The starting design is an 86-residue helical minibinder directed at a DUF3558 domain-containing protein from Actinoallomurus iriomotensis.

Target sequence: MQWRTMTAARVVPMAVCAVLSVAGCSAEKHHPAFSDAGRFTETPDSCALMPPSLVKRLIGAAVAGERVDDKAVTEEQECSWMKVADADHPDAQFGQVTVFVQRGTENSVDNAVQAIIKGHDKELTQTGCTPARGITVDQSCVFPDTGIPLVAFRTSNLFVRVTCSVRNPNMCSGGQRQATAELLAKTVLQKL

Starting binder sequence: MSQEEIEDEVEFLRYQFFQLRRVYERMARRPGMNDELVSALKAIKKRLDKYEKELKDFSNEDAEKLQEEIEELKEEVEEAIEKYEQ

Modelled complex:
């Protein structure tokens, strides 16, 4: 089987990306004064979380990242790096990497963490998950090889999901899937 | 190509079509981005035509269903091409 479609997931990224929970007004709740345990007071720039050289390795071309999230929802960001065929090169291979981030925003660090846990615990603990080794995070899941989501993790009040849909280099499936997932999670974590 | 390989390729093209629309619709307000989107959509259509031709070597119920899926996807891609060529 040359390409694995998202048999367990739809062609669209996870539904959580489309439905956002904003806990309230943007007042002081965005900046609790006392977090030093990995608490995030700003949503990371999703397009800054992947070095260009790694994107090029994964999809075989230097491609700029594009924000694809709803900018009105400041607690989420999603960046897409996508290589496509065109009419002049119809045999060029499609490839895409996305990075999705979601920040919990409540009136305390503990509540912000619980919001992310509540929203993503089922995803992070689903059957077939394996932990992303070699990184220090609160929860992680290398997704079963049944679709395009590759790896997700939670660190404090931040949730991160990486997808990988590449055809030519088989880095995101089969025997290389776990190692690639761990590399991607480590790379993203280092840039947070 | 085997029938299973054709099926996988068609599902991949469906995913690619969805991602093209999602990504490029946000970008389509820039000059020239519609031309790039239309060019990519035409590449998808060429691949679907290729697989539709290769699928004709198979005559079973699953191949007939896959032919219908290809036809439906081609219609969606053509509608998108028409929309963005304006």
């Amino acid at each position: 089987m040359q390409w694995r479609t998202m048999t367990a997931a739809r062609v669209v990224p996870m539904a959580v990306c489309a439905v956002l929970s904003v806990a309230g007004c943007s007042a002081e709740k965005h900046h609790p004064a006392f977090s030093d345990a990995g608490r995030f007071t700003e949503t990371p720039d999703s397009c800054a979380l992947m070095p260009p050289s790694l994107v090029k390795r994964l999809i075989g071309a230097a491609v700029a990242g594009e924000r694809v999230d709803d900018k009105a929802v400041t607690e989420e960001q999603e960046c897409s790096w996508m290589k496509v065929a065109d009419a002049d090169h119809p045999d060029a291979q499609f490839g895409q990497v996305t990075v999705f981030v979601q920040r919990g925003t409540e009136n305390s660090v503990d509540n912000a963490v619980q919001a992310i846990i509540k929203g993503h615990d089922k995803e992070l603990t689903q059957t077939g998950c394996t932990p992303a080794r070699g990184i220090t995070v609160d929860q992680s899941c290398v997704f079963p090889d049944t679709g395009i989501p590759l790896v997700a993790f939670r660190t404090s009040n931040l949730f991160v999901r990486v997808t990988c849909s590449v055809r030519n280099p088989n880095m995101c499936s089969g025997g290389q899937r776990q190692a690639t997932a761990e590399l991607l999670a480590k790379t993203v974590l280092q840039k947070l | 190509m085997s029938q299973e390989e054709i099926e996988d390729e068609v599902e991949f093209l469906r995913y690619q079509f969805f991602q093209l629309r999602r990504v490029y619709e946000r970008m389509a307000r820039r000059p020239g981005m519609n031309d790039e989107l239309v060019s990519a959509l035409k590449a998808i259509k060429k691949r679907l035509d290729k697989y539709e031709k290769e699928l004709k070597d198979f005559s079973n119920e699953d191949a007939e269903k896959l032919q219908e899926e290809i036809e439906e996807l081609k219609e969606e891609v053509e509608e998108a091409i028409e929309k963005y060529e304006q």

The binder's first helix lies across target strands and neighbouring loops, meeting Val68, Glu78, Met82, Phe94, Gln96 and Arg167, among others. Its second helix rests against the target loop running from Val84 to Asp91. All structures and binding effects described here are computed, and however plausible, none has been measured. Each variant is built on and compared with the baseline, the best design up to that point.

## Variant 1: Y15R

Y15R is predicted to bind far more loosely than the baseline. In the binder's first helix, Tyr15 lies against target Phe94, Ile148 and Ser165 and hydrogen-bonds to Gln96 and Ser165. With arginine, no reliable binding arrangement emerges. A flexible, charged chain is presumably a poor substitute for a ring on this partly hydrophobic patch.

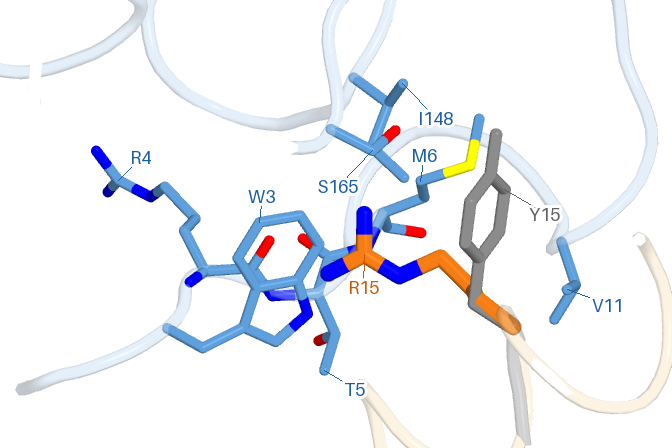
Y15R overlaid on the baseline pose, with the old side chain in gray, the new one in orange and target residues, including Ile148 and Ser165, in blue. Throughout, dashed lines are the polar contacts of just the one model drawn; some don't hold up in repeat predictions, and the text doesn't count them.

## Variant 2: Y15K

The Y15K mutant is expected to bind much less avidly than the baseline. Lysine also gives up the ring that meets target Phe94 and Ile148, and the binder again cannot be placed with confidence. The two swaps together suggest that this site is unsuited to a long, positively charged side chain.

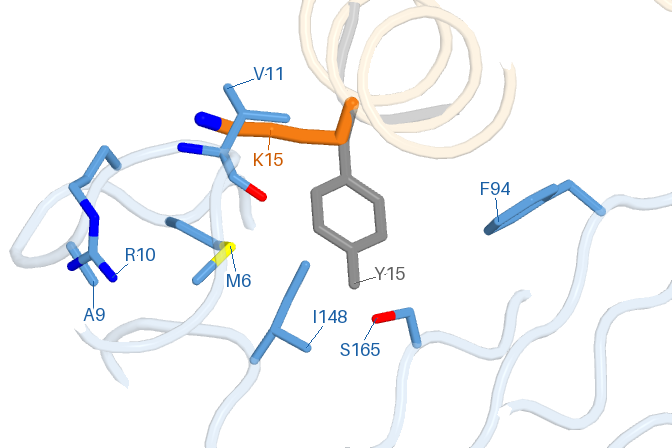
Y15K overlaid on the baseline pose, near target Phe94, Ile148 and Ser165.

## Variant 3: Q19M

With Q19M, predicted affinity falls sharply. Binder Gln19, one helical turn beyond Tyr15, both touches and hydrogen-bonds to target Gln96, whereas the methionine variant has no dependable pose. Methionine is similar in size but lacks the amide, so it may leave a polar target group without a partner.

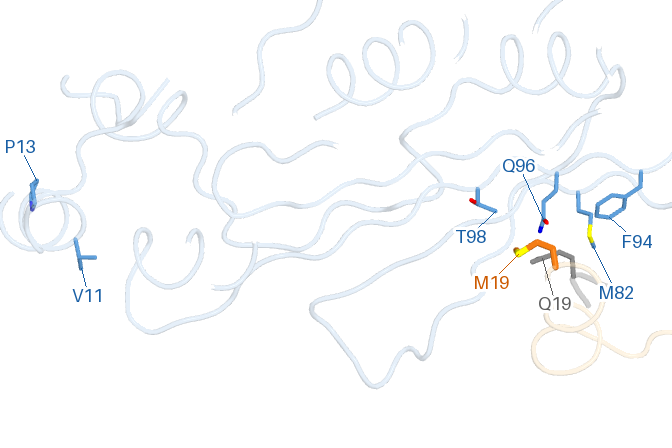
Q19M with target Met82, Phe94, Gln96 and Thr98.

## Variant 4: K46I

K46I registers as tighter than the baseline in the prediction. In the binder's second helix, Lys46 touches target Pro90 and hydrogen-bonds to the backbone of Ala87. Isoleucine gives up that bond but keeps the proline contact, and neighbouring binder Arg47 now reaches Pro90 as well. A compact hydrocarbon side chain probably complements the nonpolar proline ring better than a mobile, charged one. K46I is carried forward.

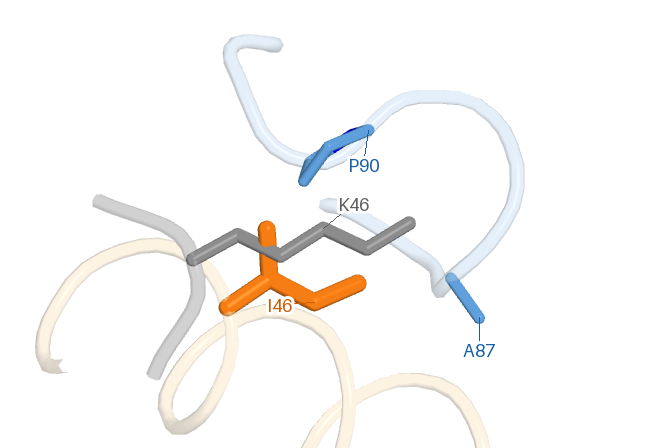
K46I beside target Ala87 and Pro90.

## Variant 5: K83Y

The K83Y mutant is expected to bind about as well as the baseline. Position 83 is in the binder's third helix, where neither lysine nor tyrosine makes lasting contact with the target. The new ring apparently has nothing to engage, and the swap is not kept.

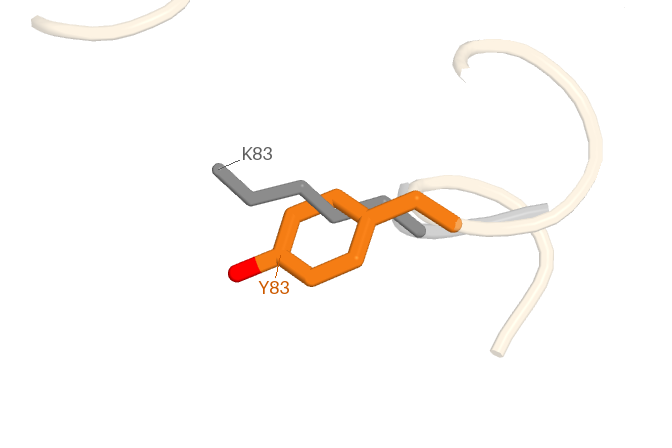
K83Y, with no target residue near enough to be drawn.

## Variant 6: A43K

Introducing A43K lowers predicted affinity steeply. Binder Ala43, in the second helix, nestles against target Ala85, Asp86 and Pro90. With lysine, the complex has no trustworthy arrangement. Although the nearby aspartate might seem to invite a positive charge, the loop probably lies too close to admit so long a side chain.

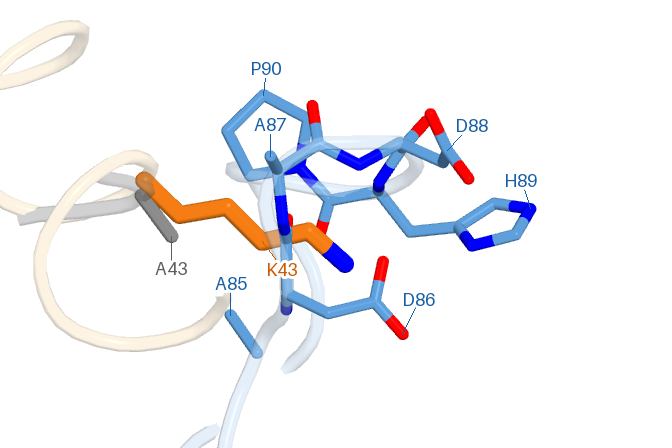
A43K overlaid on the baseline pose, against the target loop from Ala85 to Pro90.

## Variant 7: A40F

A40F comes out indistinguishable from the baseline in predicted binding. Binder Ala40, also in the second helix, touches target Val84, and phenylalanine does the same. There seems to be room for a ring here, but the extra bulk finds no further steady partner. Alanine stays.

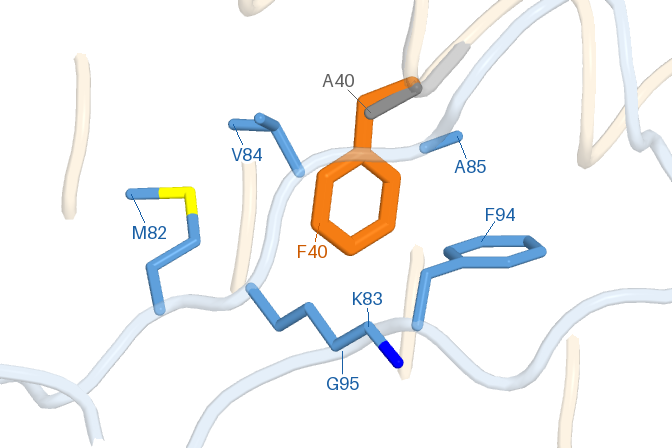
A40F near target Met82, Val84 and Phe94, with the baseline binder overlaid on the new pose.

## Variant 8: Y15H

The Y15H mutant should bind much as the baseline does, according to the prediction. Histidine preserves the tyrosine's contacts with target Phe94 and Ile148, and it hydrogen-bonds to Ser165 while giving up the bond to Gln96. Set beside the arginine and lysine results, this suggests that the site favors a flat ring with a polar group. Tyr15 remains in the baseline.

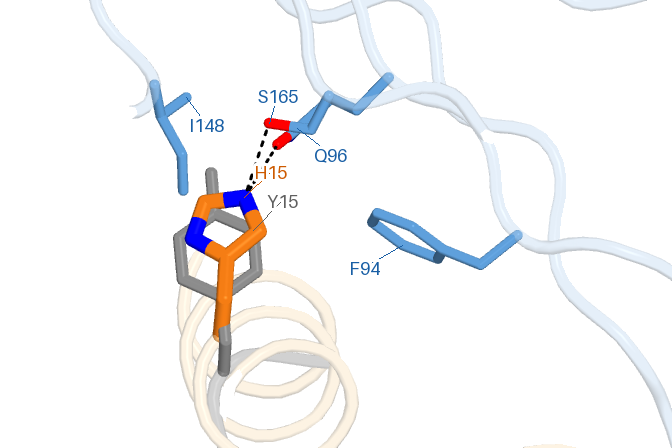
Y15H among target Phe94, Gln96, Ile148 and Ser165.

## Variant 9: Y24D

Under Y24D, modelled affinity falls. Binder Tyr24, late in the first helix, leans on target Met82, while aspartate makes no persistent contact. The losses spread along the helix: binder Leu20 leaves target Val84, and binder Val23 leaves Val68 and Met82. A new hydrogen bond from binder Arg22 to the target's Val68 backbone does not make up for them. The tyrosine likely helps seat a hydrophobic cluster that a short, charged residue cannot support.

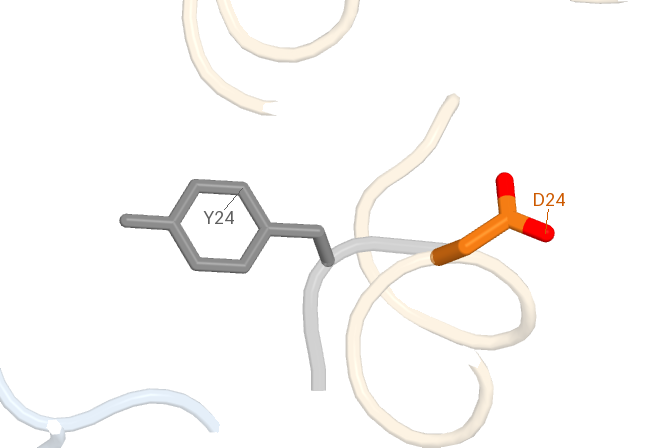
Y24D with the baseline binder overlaid on the new pose and no target residue close enough to be drawn.

## Variant 10: R47K

R47K is predicted to be on a par with the baseline. Binder Arg47 touches target Pro90 and forms a salt bridge with Asp91, whereas lysine only grazes Pro90, Asp91 and Ala92. Since these contacts fade at no evident cost, the salt bridge probably contributes little. Arginine is retained.

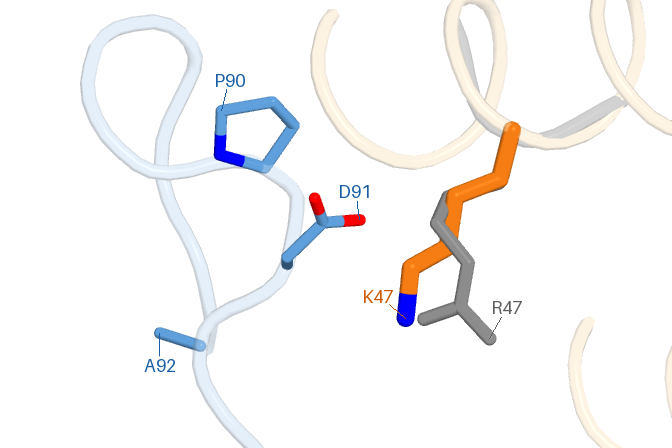
R47K near target Pro90, Asp91 and Ala92, with the baseline binder overlaid on the new pose.

## Variant 11: A43L

The A43L mutant is expected to bind far less avidly than the baseline. The close fit of binder Ala43 against target Ala85, Asp86 and Pro90 gives way to a complex that cannot be modelled reliably. Uncharged leucine fares poorly just as lysine does, which points to size as their shared problem.

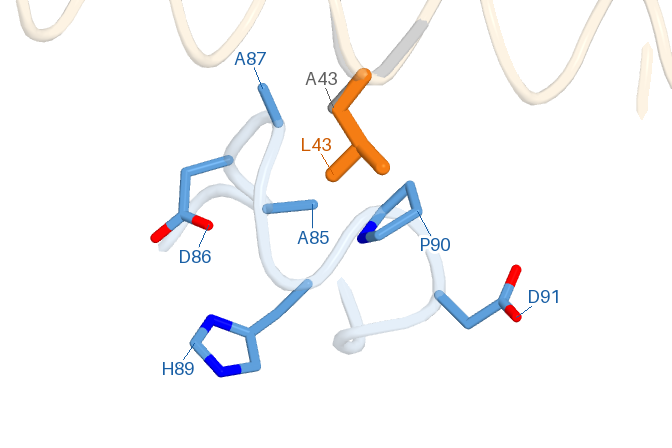
A43L overlaid on the baseline pose, near target Ala85, Asp86 and Pro90.

## Variant 12: A43G

A43G reduces predicted affinity, though less severely than the larger swaps at this position. Without the methyl group that meets target Ala85, Asp86 and Pro90, glycine merely brushes Asp86, Ala87 and Pro90. It probably leaves a small gap and may also make the helix less stable. Of the residues tried, alanine appears to match the space best.

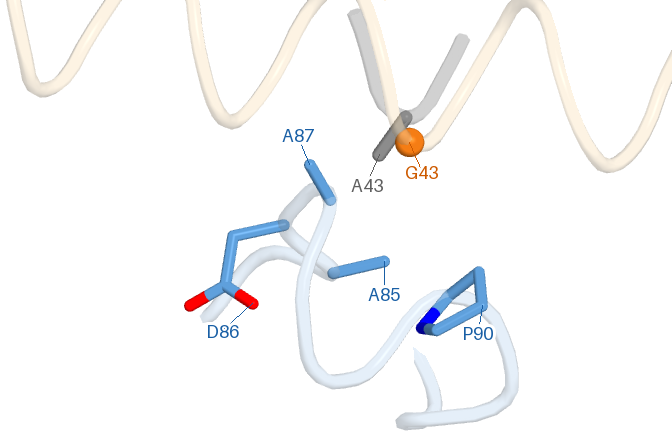
A43G facing target Ala85, Asp86, Ala87 and Pro90.

## Variant 13: E9R

E9R shows no clear difference from the baseline in computed binding. Binder Glu9, early in the first helix, forms a salt bridge with target Arg167, and the swap replaces this with two positive charges close together. The contacts alone do not explain why this is tolerated, although flexible side chains at an interface edge can often be screened by water. Glu9 stays.

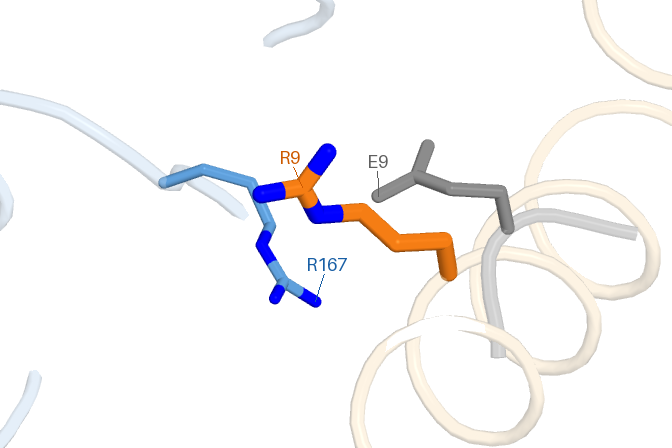
E9R next to target Arg167.

## Variant 14: V23A

The V23A mutant is predicted to bind more avidly than the baseline. In the binder's first helix, Val23 touches target Val68 and Met82, while alanine keeps only Met82. The salt bridge from binder Arg30 to target Glu66 also disappears, so the contacts do not account for the gain. Alanine may relieve crowding, or it may help because it favors a helix more than β-branched valine does. V23A joins K46I in the baseline.

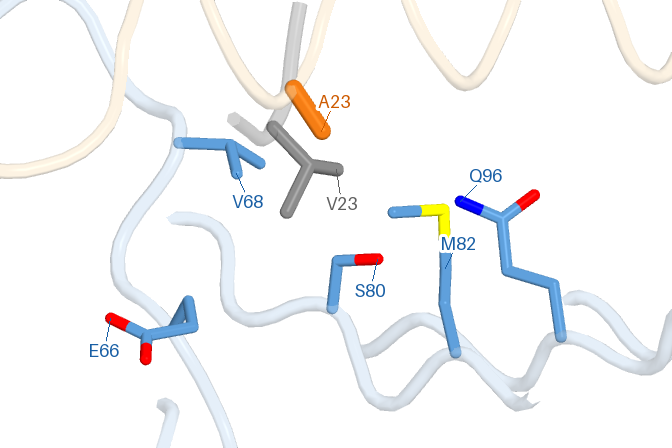
V23A with target Glu66, Val68, Ser80, Met82 and Gln96.

## Variant 15: S39N

With S39N, computed affinity drops sharply. Binder Ser39, in the second helix, hydrogen-bonds to the backbone of target Ala87 through both its own backbone and its hydroxyl. Asparagine keeps the backbone-to-backbone bond and touches Asp86, but loses the side-chain bond. The short hydroxyl seems to suit a spacing that the longer amide cannot match.

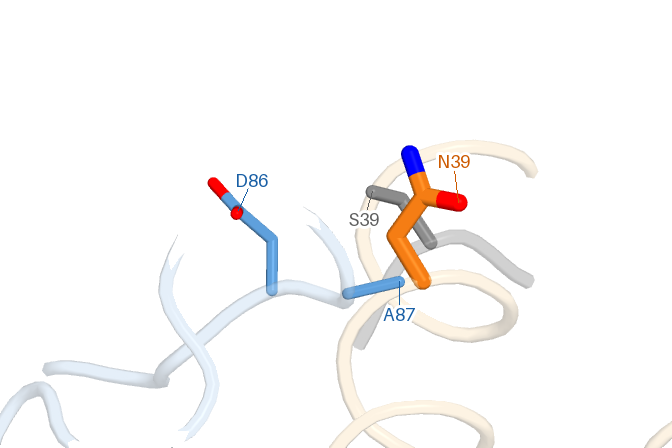
S39N beside target Asp86 and Ala87.

## Variant 16: R22Y

R22Y is predicted to bind about as tightly as the baseline. In the first helix, binder Arg22 forms a salt bridge with target Glu78. Tyrosine hydrogen-bonds to the same glutamate and adds contact with Val68, while binder Arg26 loses its bond to the Val68 backbone. These gains and losses may roughly cancel, and the swap is not adopted.

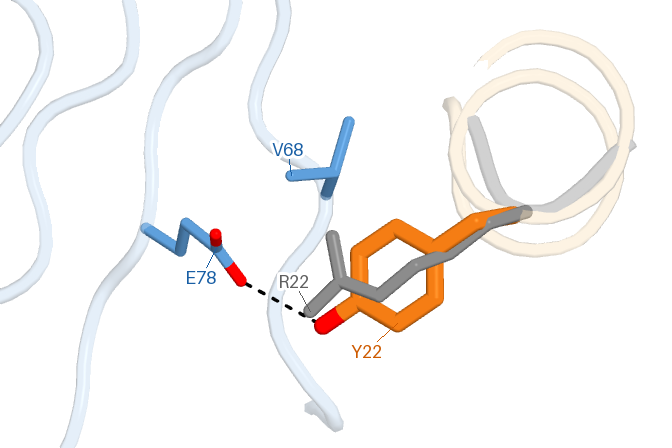
R22Y with target Val68 and Glu78.

## Final design

The best design overall is V23A/K46I. Its interface is modelled with confidence, and it is predicted to bind far better than the starting design.

Final binder sequence: MSQEEIEDEVEFLRYQFFQLRRAYERMARRPGMNDELVSALKAIKIRLDKYEKELKDFSNEDAEKLQEEIEELKEEVEEAIEKYEQ

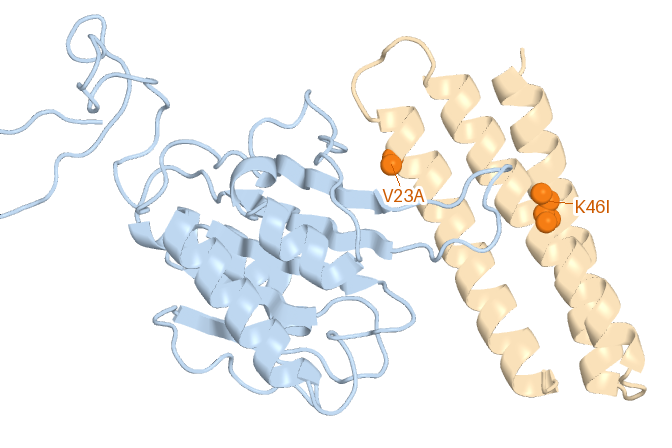
The whole final complex, with the target in pale blue, the binder in pale orange and the V23A/K46I side chains as orange spheres.

## What the target favors

On the binder's first helix, the predictions favor a polar ring, tyrosine or histidine, at position 15 against target Phe94 and Ile148, and glutamine at 19 to pair with target Gln96. Around target Met82 and Val84, they favor a hydrophobic cluster of binder Leu20, a small alanine at 23 and Tyr24. On the second helix, they favor a close fit to the target's Ala85 to Pro90 loop: serine at 39 to bond with the backbone, alanine at 43 to fill a narrow space, and nonpolar isoleucine at 46 against the proline.

The swaps to avoid, on these predictions, are long cationic chains at binder position 15, methionine at 19, aspartate at 24, asparagine at 39, and either added bulk or glycine at 43. The salt bridges made by binder positions 9, 22 and 47 appear replaceable, and aromatic swaps at 40 and 83 bring no clear gain. Close fit and well-placed hydrogen bonds seem to matter more to this target than charge pairing.